Designing a minibinder against a bacterial stress-response A/B barrel domain-containing protein

Target sequence: MARVKHIALVQFKADTTPDQIDQVFSTLLDLSESIPGVEDFISGANNSPEGLAGGHTHAFVMTLTDAAARDAYLTHPEHQAFVQNYLPLIEKVTVVDFEL

Starting binder sequence: GLEEVLAELTEEDFRRAMETETGRKMLARKALKLVEGRSPEEAMEVVEYLGSIDPRLYAEAMKIFMFREAKARAAAAQ

A model of the two together, with the target as the first chain:
């Protein structure tokens, strides 16, 4: 079964604080540890110099064991609770998934 | 072992760890992954090294260490 890269580009609202942003990614890292099928998680602030960020301030990349694991992650109750709790901090999210 | 950890952790890893909770979690995970599958003594050596730098790193590394030990005991009991 092919691994899936789940890539999210995030634009936080202008008034979101660094501590709030840290809490978002700290919680996502916890989910990556608790939800089965998540093999890896990395995140960071956008430092691209090209002017092609589309307003996105941050990104994360999650590696899942296969497409079924990716689907289970997206519908997992802990993931859904995370989305509801932190959606108010987010202006937009752009997601791209692909198989390896 | 600890030599692999010292070779792979970067100044930026430590800078992020001093600045944020996410950075501390990421550094601890990276360090403990390098000794995954090694003896508990080798893994604990890494935990103690991180603790000598910052008690918050000790806390994060110890969580990972204890989770792995609990999982190994559960597997051995089956």
């Amino acid at each position: 079964m092919a691994r899936v890269k789940h890539i999210a580009l995030v634009q936080f609202k202008a008034d979101t604080t660094p501590d709030q942003i840290d809490q978002v990614f700290s919680t996502l890292l916890d989910l990556s540890e608790s939800i089965p099928g998540v093999e890896d998680f990395i995140s960071g602030a956008n430092n691209s110099p090209e002017g092609l960020a589309g307003g996105h301030t941050h990104a994360f990349v999650m590696t899942l064991t296969d497409a079924a694991a990716r689907d289970a992650y997206l519908t997992h109750p802990e993931h859904q609770a995370f989305v509801q709790n932190y959606l108010p901090l987010i202006e937009k999210v752009t997601v791209v998934d692909f198989e390896l | 072992g600890l030599e692999e950890v010292l070779a792979e952790l970067t100044e930026e890893d430590f800078r992020r760890a001093m600045e944020t909770e996410t950075g501390r979690k990421m550094l601890a995970r990276k360090a403990l992954k390098l000794v995954e599958g090694r003896s508990p003594e080798e893994a604990m050596e890494v935990v103690e090294y991180l603790g000598s730098i910052d008690p918050r790193l000790y806390a994060e590394a110890m969580k990972i260490f204890m989770f792995r030990e609990a999982k190994a005991r559960a597997a051995a009991a089956q």

Every structure and binding outcome here comes from prediction, and none has been measured.

Variant 1. The edit is F67R, in binder helix 5, where the phenylalanine has no lasting contact with the target. What F67R is predicted to do to binding is strengthen it. R67 lies against target E33, while binder R29 stops packing against target L29 and E33. A positive side chain probably suits this acidic spot better than an aromatic ring does. The variant becomes the working design.

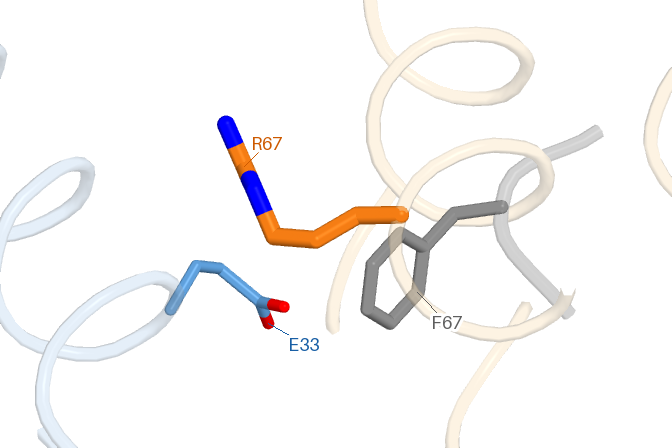
F67R beside target E33, with the old side chain in gray, the new one in orange and target residues in blue. Throughout, dashed lines are the polar contacts of just the one model drawn; the text goes by what most predictions agree on, which may be fewer bonds.

Variant 2. The edits are K25G and K33P, both in binder helix 3. K25 hydrogen-bonds to target S26, rests against L29 and forms a salt bridge with D30, while binder K33 only grazes target E39. The predicted grip on the target loosens. G25 hardly reaches target L29, and P33 has no lasting contact. Losing the K25 contacts is a likely cause, but glycine and proline both tend to destabilize helices, so either edit could contribute. Neither is kept.

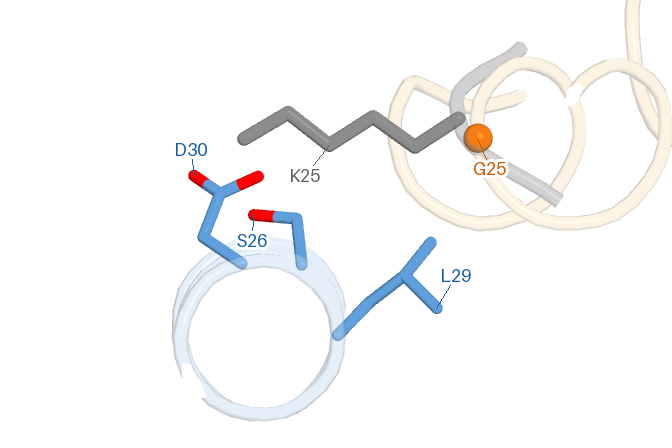
K25G with target S26, L29 and D30.

Variant 3. The edits are T22F, K33E and R67H. Binder T22, near the start of helix 3, hydrogen-bonds to target D22 and S26 and sits against F25 and L29. Binder K33 grazes target E39, and R67 lies against target E33. The predicted effect on binding is strongly unfavorable. The binder gets no reliable placement, so there are no new contacts to read. Added bulk at position 22 and a loss of positive charge facing an acidic surface could both play a part. All three edits are dropped.

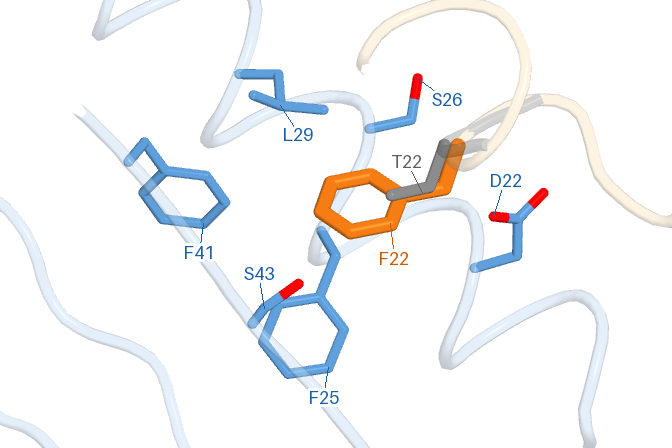
T22F overlaid on the working design's pose, with target D22, F25, S26, L29, F41 and S43.

Variant 4. The edit is K33R, replacing the binder lysine that brushes target E39. Relative to the working design, it does essentially nothing to predicted binding. R33 does reach the target's strand, where it hydrogen-bonds to the E39 backbone and forms a salt bridge with D40. The contacts do not explain why this brings no gain, and the working design keeps K33.

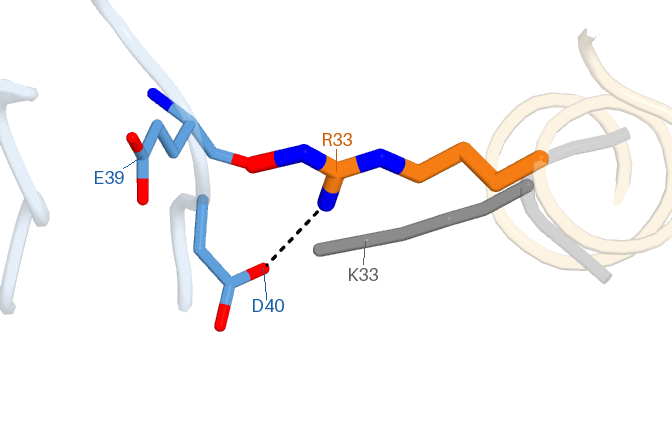
K33R with target E39 and D40.

Variant 5. The edits are M26E in helix 3 and I64R in helix 5. Binder M26 rests on target L29 and I42, and I64 lies against target E33. Predicted binding is greatly improved. R64 forms a salt bridge with target E33, and binder R29 switches its own bridge from target E33 to D40. E26 only skims target L29 and S43. A better spread of positive charges over the target's acids may explain the gain, though neither edit is tested alone. Both enter the working design, in which R67 also pairs with target E33.

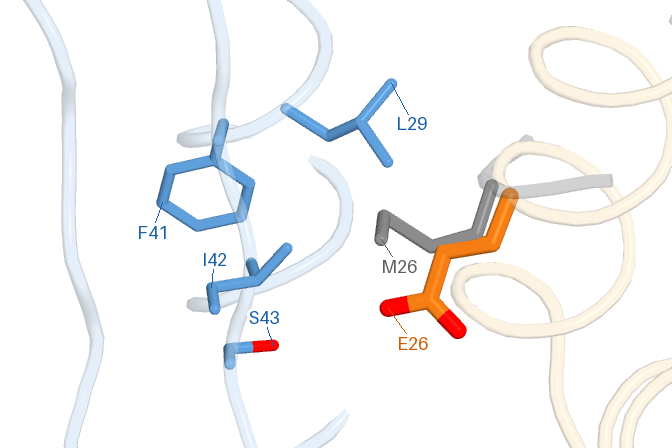
M26E with target L29, F41, I42 and S43.

Variant 6. The edit is T22F, this time alone. Binder T22 hydrogen-bonds to target D22 and the S26 backbone and touches F25. What the edit is predicted to do to binding is weaken it. F22 keeps the backbone hydrogen bond to target D22 and spreads over F25, S26, L29 and F41, but the threonine's other hydrogen bonds disappear, as does the bridge from binder R29 to target D40. The extra nonpolar contact apparently cannot replace a small hydroxyl-bearing side chain. T22 stays.

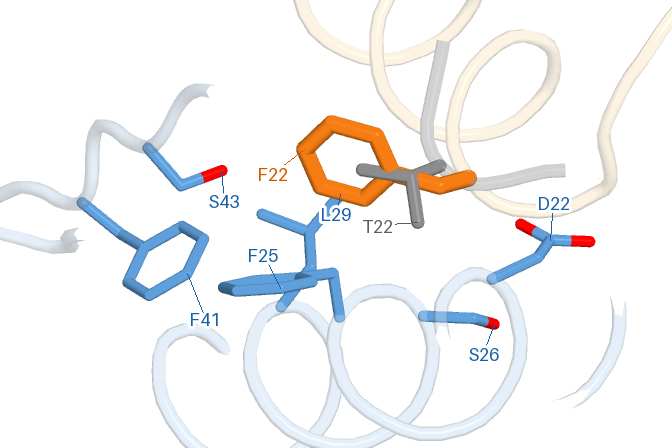
T22F with target D22, F25, S26, L29, F41 and S43.

Variant 7. The edit is K25L. The binder lysine hydrogen-bonds to target S26, lies along L29 and pairs with D30. The modelled grip loosens sharply. L25 touches target S26 and L29 but makes neither polar interaction, and its neighbors suffer too: binder E21 loses its hydrogen bond to target S26, and T22 comes away from target F25. Binder R67 picks up target D30 without rescuing the result. Leucine seems to stand in for the lysine's carbon chain but not for its charged tip, and it is not kept.

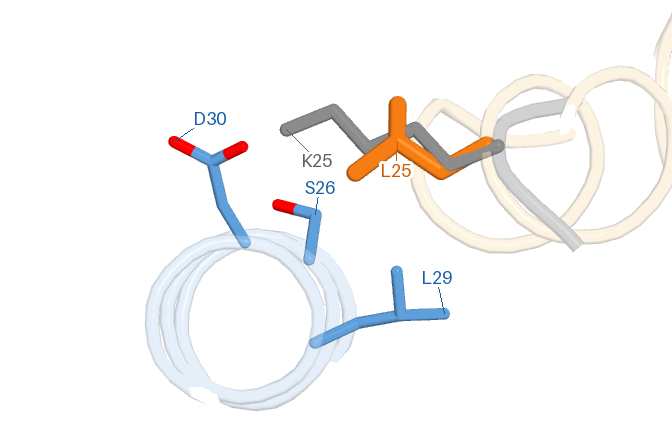
K25L with target S26, L29 and D30.

Variant 8. The edits are T20D and K25Y. Binder T20, in the loop before helix 3, sits against target D22, and K25 engages target S26, L29 and D30. The computed effect on binding is very unfavorable, and the prediction settles on no trustworthy complex. Aspartate would put a negative charge beside target D22, and tyrosine would remove the bridge to D30. Either could be responsible, and both are discarded.

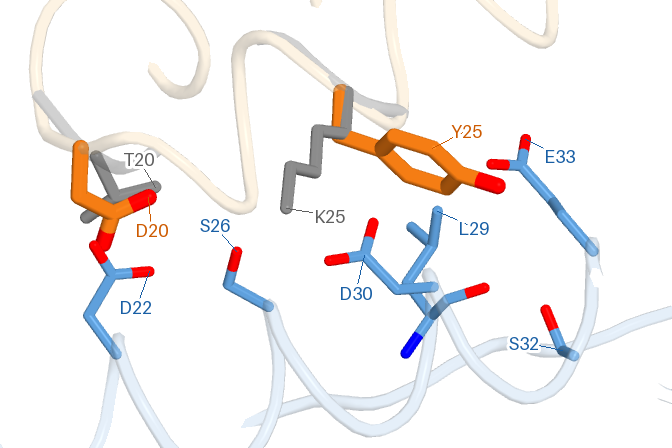
K25Y and T20D superposed on the working design's pose, with target D22, S26, L29, D30, S32 and E33.

Variant 9. The edit is K25F, again replacing the binder lysine that spans target S26, L29 and D30. Relative to the working design, it greatly reduces predicted binding. F25 on the binder lies against the same residues but offers no hydrogen bond or salt bridge, and binder T22 loses touch with target F25. As with leucine, R67 pairs with target D30 and the loss stands. Covering this patch seems insufficient without the polar contacts, so K25 stays.

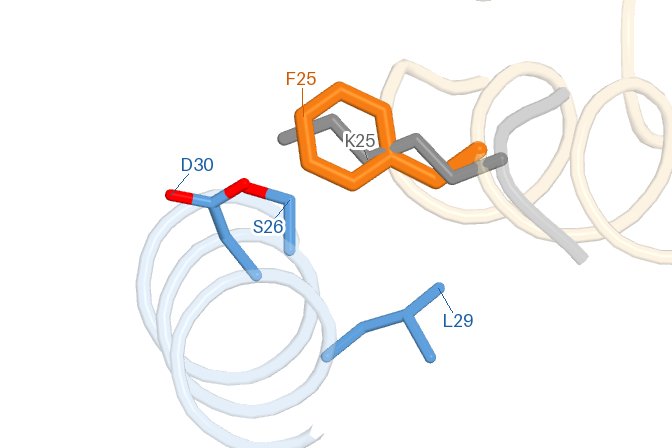
K25F with target S26, L29 and D30.

Variant 10. The edits are R64L, R67F and E69Q, all in binder helix 5. Both arginines form salt bridges with target E33, and E69 has no regular partner on the target. Predicted binding is severely impaired. L64 and F67 merely lean on target E33, and Q69 stays clear of the interface. Binder R29 leaves target D40 and returns to E33, undoing the switch seen in variant 5. This suggests that the helix 5 arginines both satisfy that glutamate and free R29 for the strand, although the edits are not separated. None is kept.

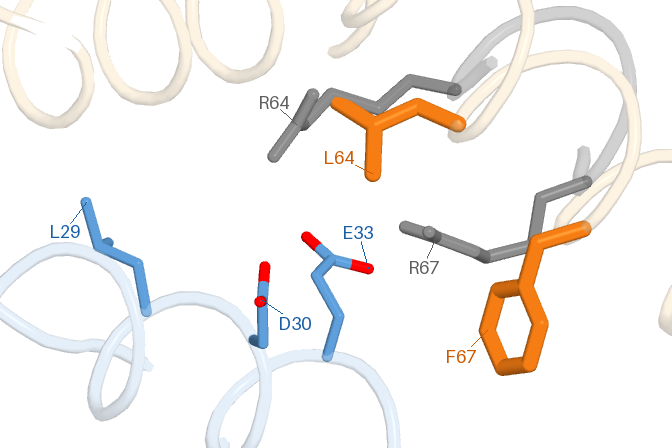
R64L and R67F with target L29, D30 and E33.

Variant 11. The edits are T20Y, T22L and R29E. Binder T20 touches target D22, T22 hydrogen-bonds to target D22 and S26, and R29 pairs with target D40. What these edits are predicted to do to binding is weaken it drastically. No dependable bound arrangement emerges. Glutamate at position 29 would face acids, leucine lacks the hydroxyl of T22, and tyrosine adds bulk to the loop, but their shares of the loss are unknown. The working design is unchanged.

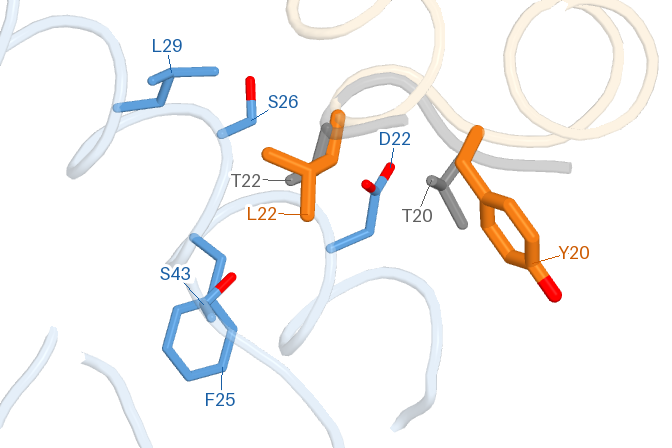
T22L and T20Y with target D22, F25, S26, L29 and S43.

Variant 12. The edits are E21R, K25S and R64K. Binder E21 hydrogen-bonds to target S26 and, through the backbone, to D22, whose negative charge lies close to its own. K25 engages target S26, L29 and D30, and R64 pairs with target E33. The predicted grip loosens a great deal. R21 takes over the bridge to target D30 and K64 keeps the one to E33, but binder R67 loses its bridge. S25 touches only target L29, and neither it nor R21 hydrogen-bonds to S26. Supplying the charge from another position may not replace all that K25 does. The edits are dropped.

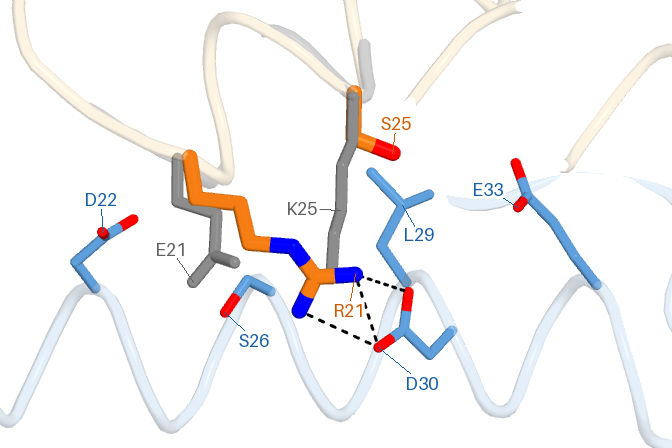
E21R and K25S with target D22, S26, L29, D30 and E33.

Variant 13. The edits are T20R, K25A and R29H. Binder T20 rests against target D22, K25 contacts target S26, L29 and D30, and R29 bridges to target D40. The predicted effect on binding is highly unfavorable, and the binder's position on the target becomes uncertain. Arginine beside target D22 looks complementary, but any benefit is probably swamped by the loss of both long basic side chains from helix 3. None of the edits carries forward.

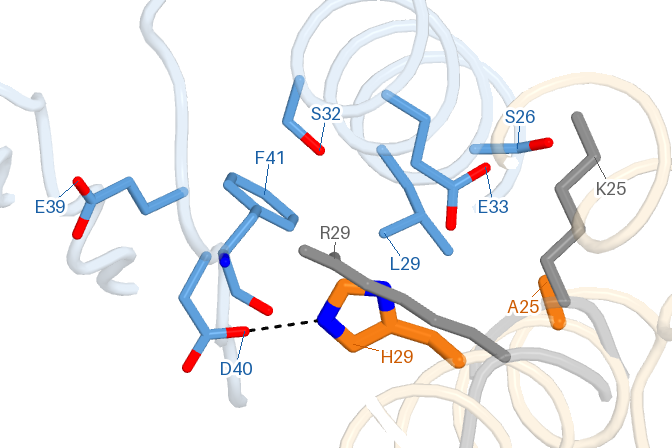
R29H and K25A with target S26, L29, S32, E33, E39, D40 and F41.

Variant 14. The edit is R29G, at the binder arginine that lies against target D40 and forms a salt bridge with it. Relative to the working design, it reduces predicted binding by a large margin. G29 makes no lasting contact, and binder E26 settles against target L29 without making up the difference. The lost link to the target's strand is a likely cause, and glycine may also weaken helix 3. R29 stays.

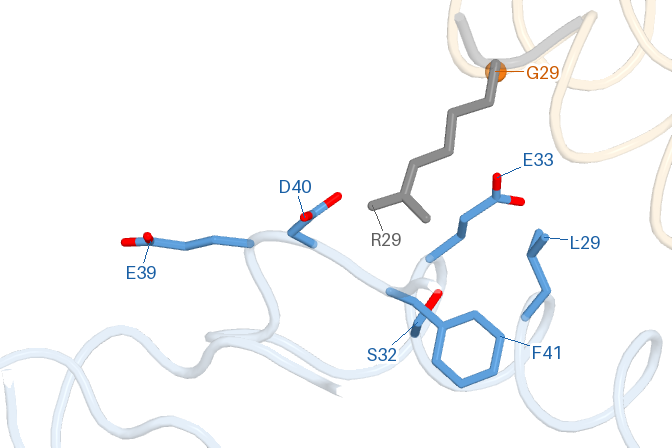
R29G with target L29, S32, E33, E39, D40 and F41.

Variant 15. The edit is R67E, which reverses the charge of a binder residue paired with target E33. Predicted binding is impaired. E67 holds no contact with the target, as would be expected of one acid facing another. The loss is smaller than for R29G, perhaps because R64 still serves target E33. Together with variant 1, this supports a positive charge at position 67, and R67 stays.

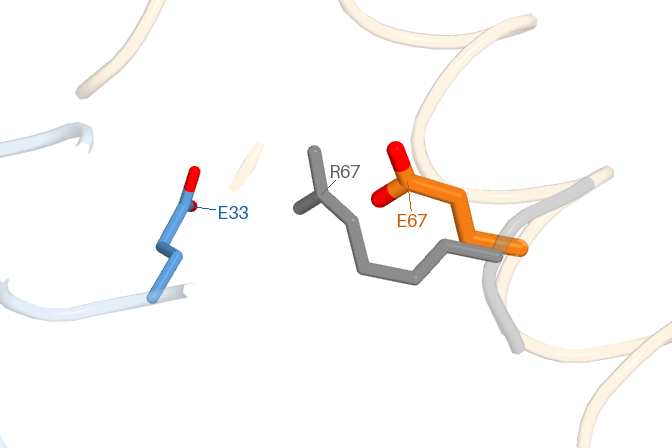
R67E with target E33.

Variant 16. The edits are E21L, R29H and R67A. Binder E21 hydrogen-bonds to target D22 and S26, R29 pairs with target D40, and R67 pairs with target E33. What these edits are predicted to do to binding is weaken it greatly. H29 hydrogen-bonds to target E33 instead of reaching D40, and A67 is out of contact. L21 keeps the backbone bond to target D22, but both it and binder K25 now lack a hydrogen bond to S26. The cost is probably spread over several lost polar contacts, and the edits are not kept.

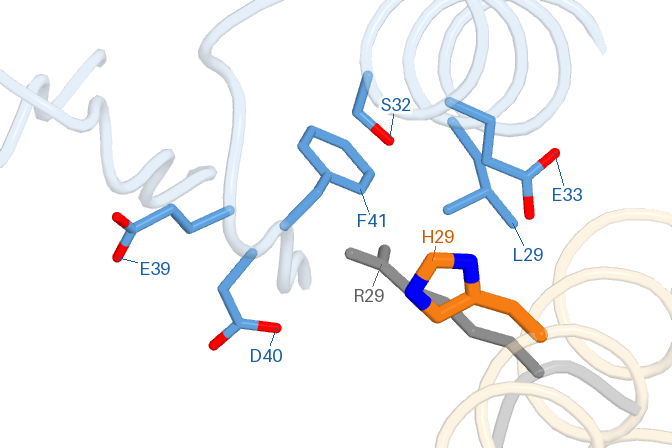
R29H with target L29, S32, E33, E39, D40 and F41.

Variant 17. The edits are E26M, K33R and K63E. Binder E26 skims target L29 and S43, K33 has no lasting contact, and K63 just brushes target D30. The predicted grip tightens. The restored M26 rests on target L29 and I42, and R33 hydrogen-bonds to the target's E39 backbone and pairs with D40. Binder R29 adds contact with target L29 and a hydrogen bond to the F41 backbone, while E63 stays off the target. Methionine plausibly suits this nonpolar patch better than glutamate, and K33R alone made no difference earlier, but the credit cannot be assigned to one edit. All three join the working design.

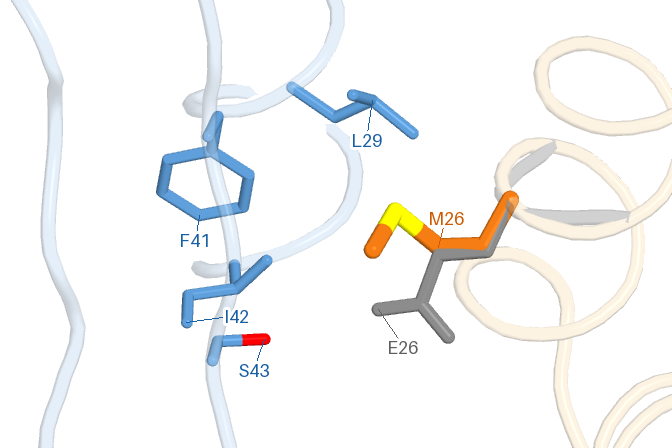
E26M with target L29, F41, I42 and S43.

Variant 18. The edits are K25R and R29K, both of which conserve charge. Binder K25 engages target S26, L29 and D30, and R29 contacts target L29, D40 and the F41 backbone. The predicted effect on binding is strongly unfavorable. R25 keeps the lysine's partners, but K29 abandons the strand for target E33, and binder E21 loses contact with target S26. Lysine may lack the reach and hydrogen-bonding capacity needed at position 29, or the larger R25 may displace E21. Neither edit is kept.

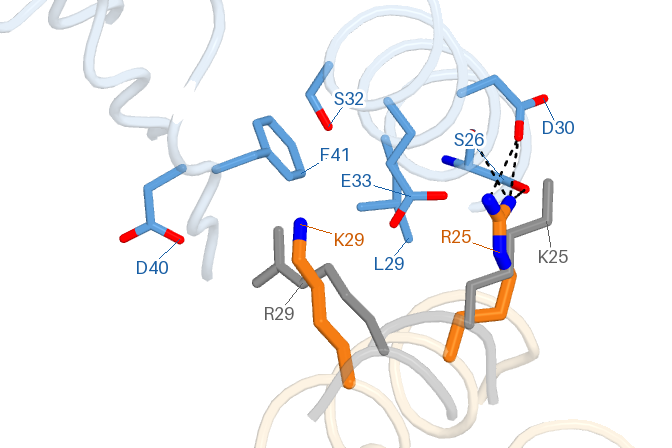
K25R and R29K with target S26, L29, D30, S32, E33, D40 and F41.

Variant 19. The edit is E21G. The binder glutamate lies against target S26 and hydrogen-bonds to it, makes a backbone hydrogen bond to D22, and sits near that residue's like charge. Relative to the working design, the edit reduces predicted binding. G21 keeps only the backbone bond. Relief from repulsion apparently does not offset the lost S26 contacts, and glycine may also loosen the start of helix 3. E21 stays.

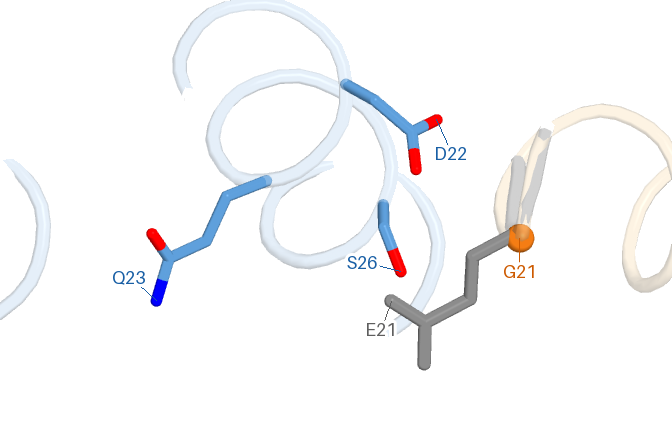
E21G with target D22, Q23 and S26.

The best design overall is variant 17, which differs from the start by K33R, K63E, I64R and F67R. Its predicted binding is far better than that of the starting design, and its interface is modelled with confidence.

Final binder sequence: GLEEVLAELTEEDFRRAMETETGRKMLARKALRLVEGRSPEEAMEVVEYLGSIDPRLYAEAMERFMRREAKARAAAAQ

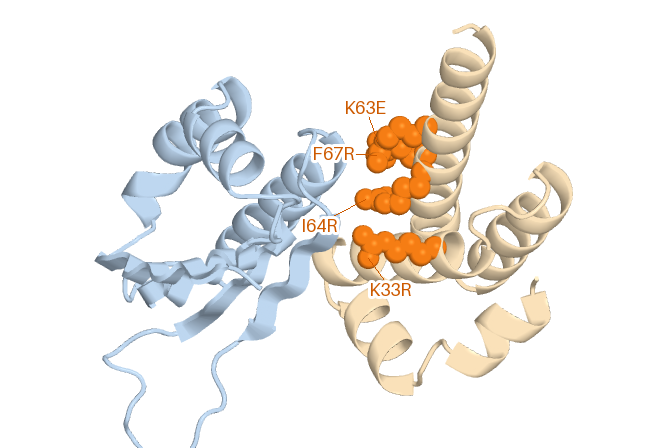
The whole final complex, with the target in pale blue, the binder in pale orange and side chains that differ from the start as orange spheres.

Against this target, the predictions favor a binder that meets the acids D30, E33 and D40 with long, positively charged side chains. Helix 3 carries most of the interface. Binder position 25 favors lysine, which combines a hydrogen bond to target S26, contact with L29 and a salt bridge to D30. Position 29 favors arginine, reaching target D40 and the F41 backbone. In helix 5, arginines at 64 and 67 pair with target E33 and appear to leave R29 free for the strand.

At the start of helix 3, the predictions favor a small hydrogen-bonding threonine at binder position 22, against target D22, and a side chain such as glutamate at 21 that can hydrogen-bond to target S26. Methionine at binder position 26 fits target L29 and I42, and arginine at 33 reaches target E39 and D40, though neither shows a benefit on its own. T20 is only ever changed in company, so its requirements remain open.

The predictions argue against nonpolar side chains at binder position 25, an aromatic ring at 22, glycine at 21 or 29, and an acid at 67. They also caution against assuming that lysine and arginine are interchangeable in helix 3, or that added nonpolar contact can replace a well-placed hydrogen bond or salt bridge.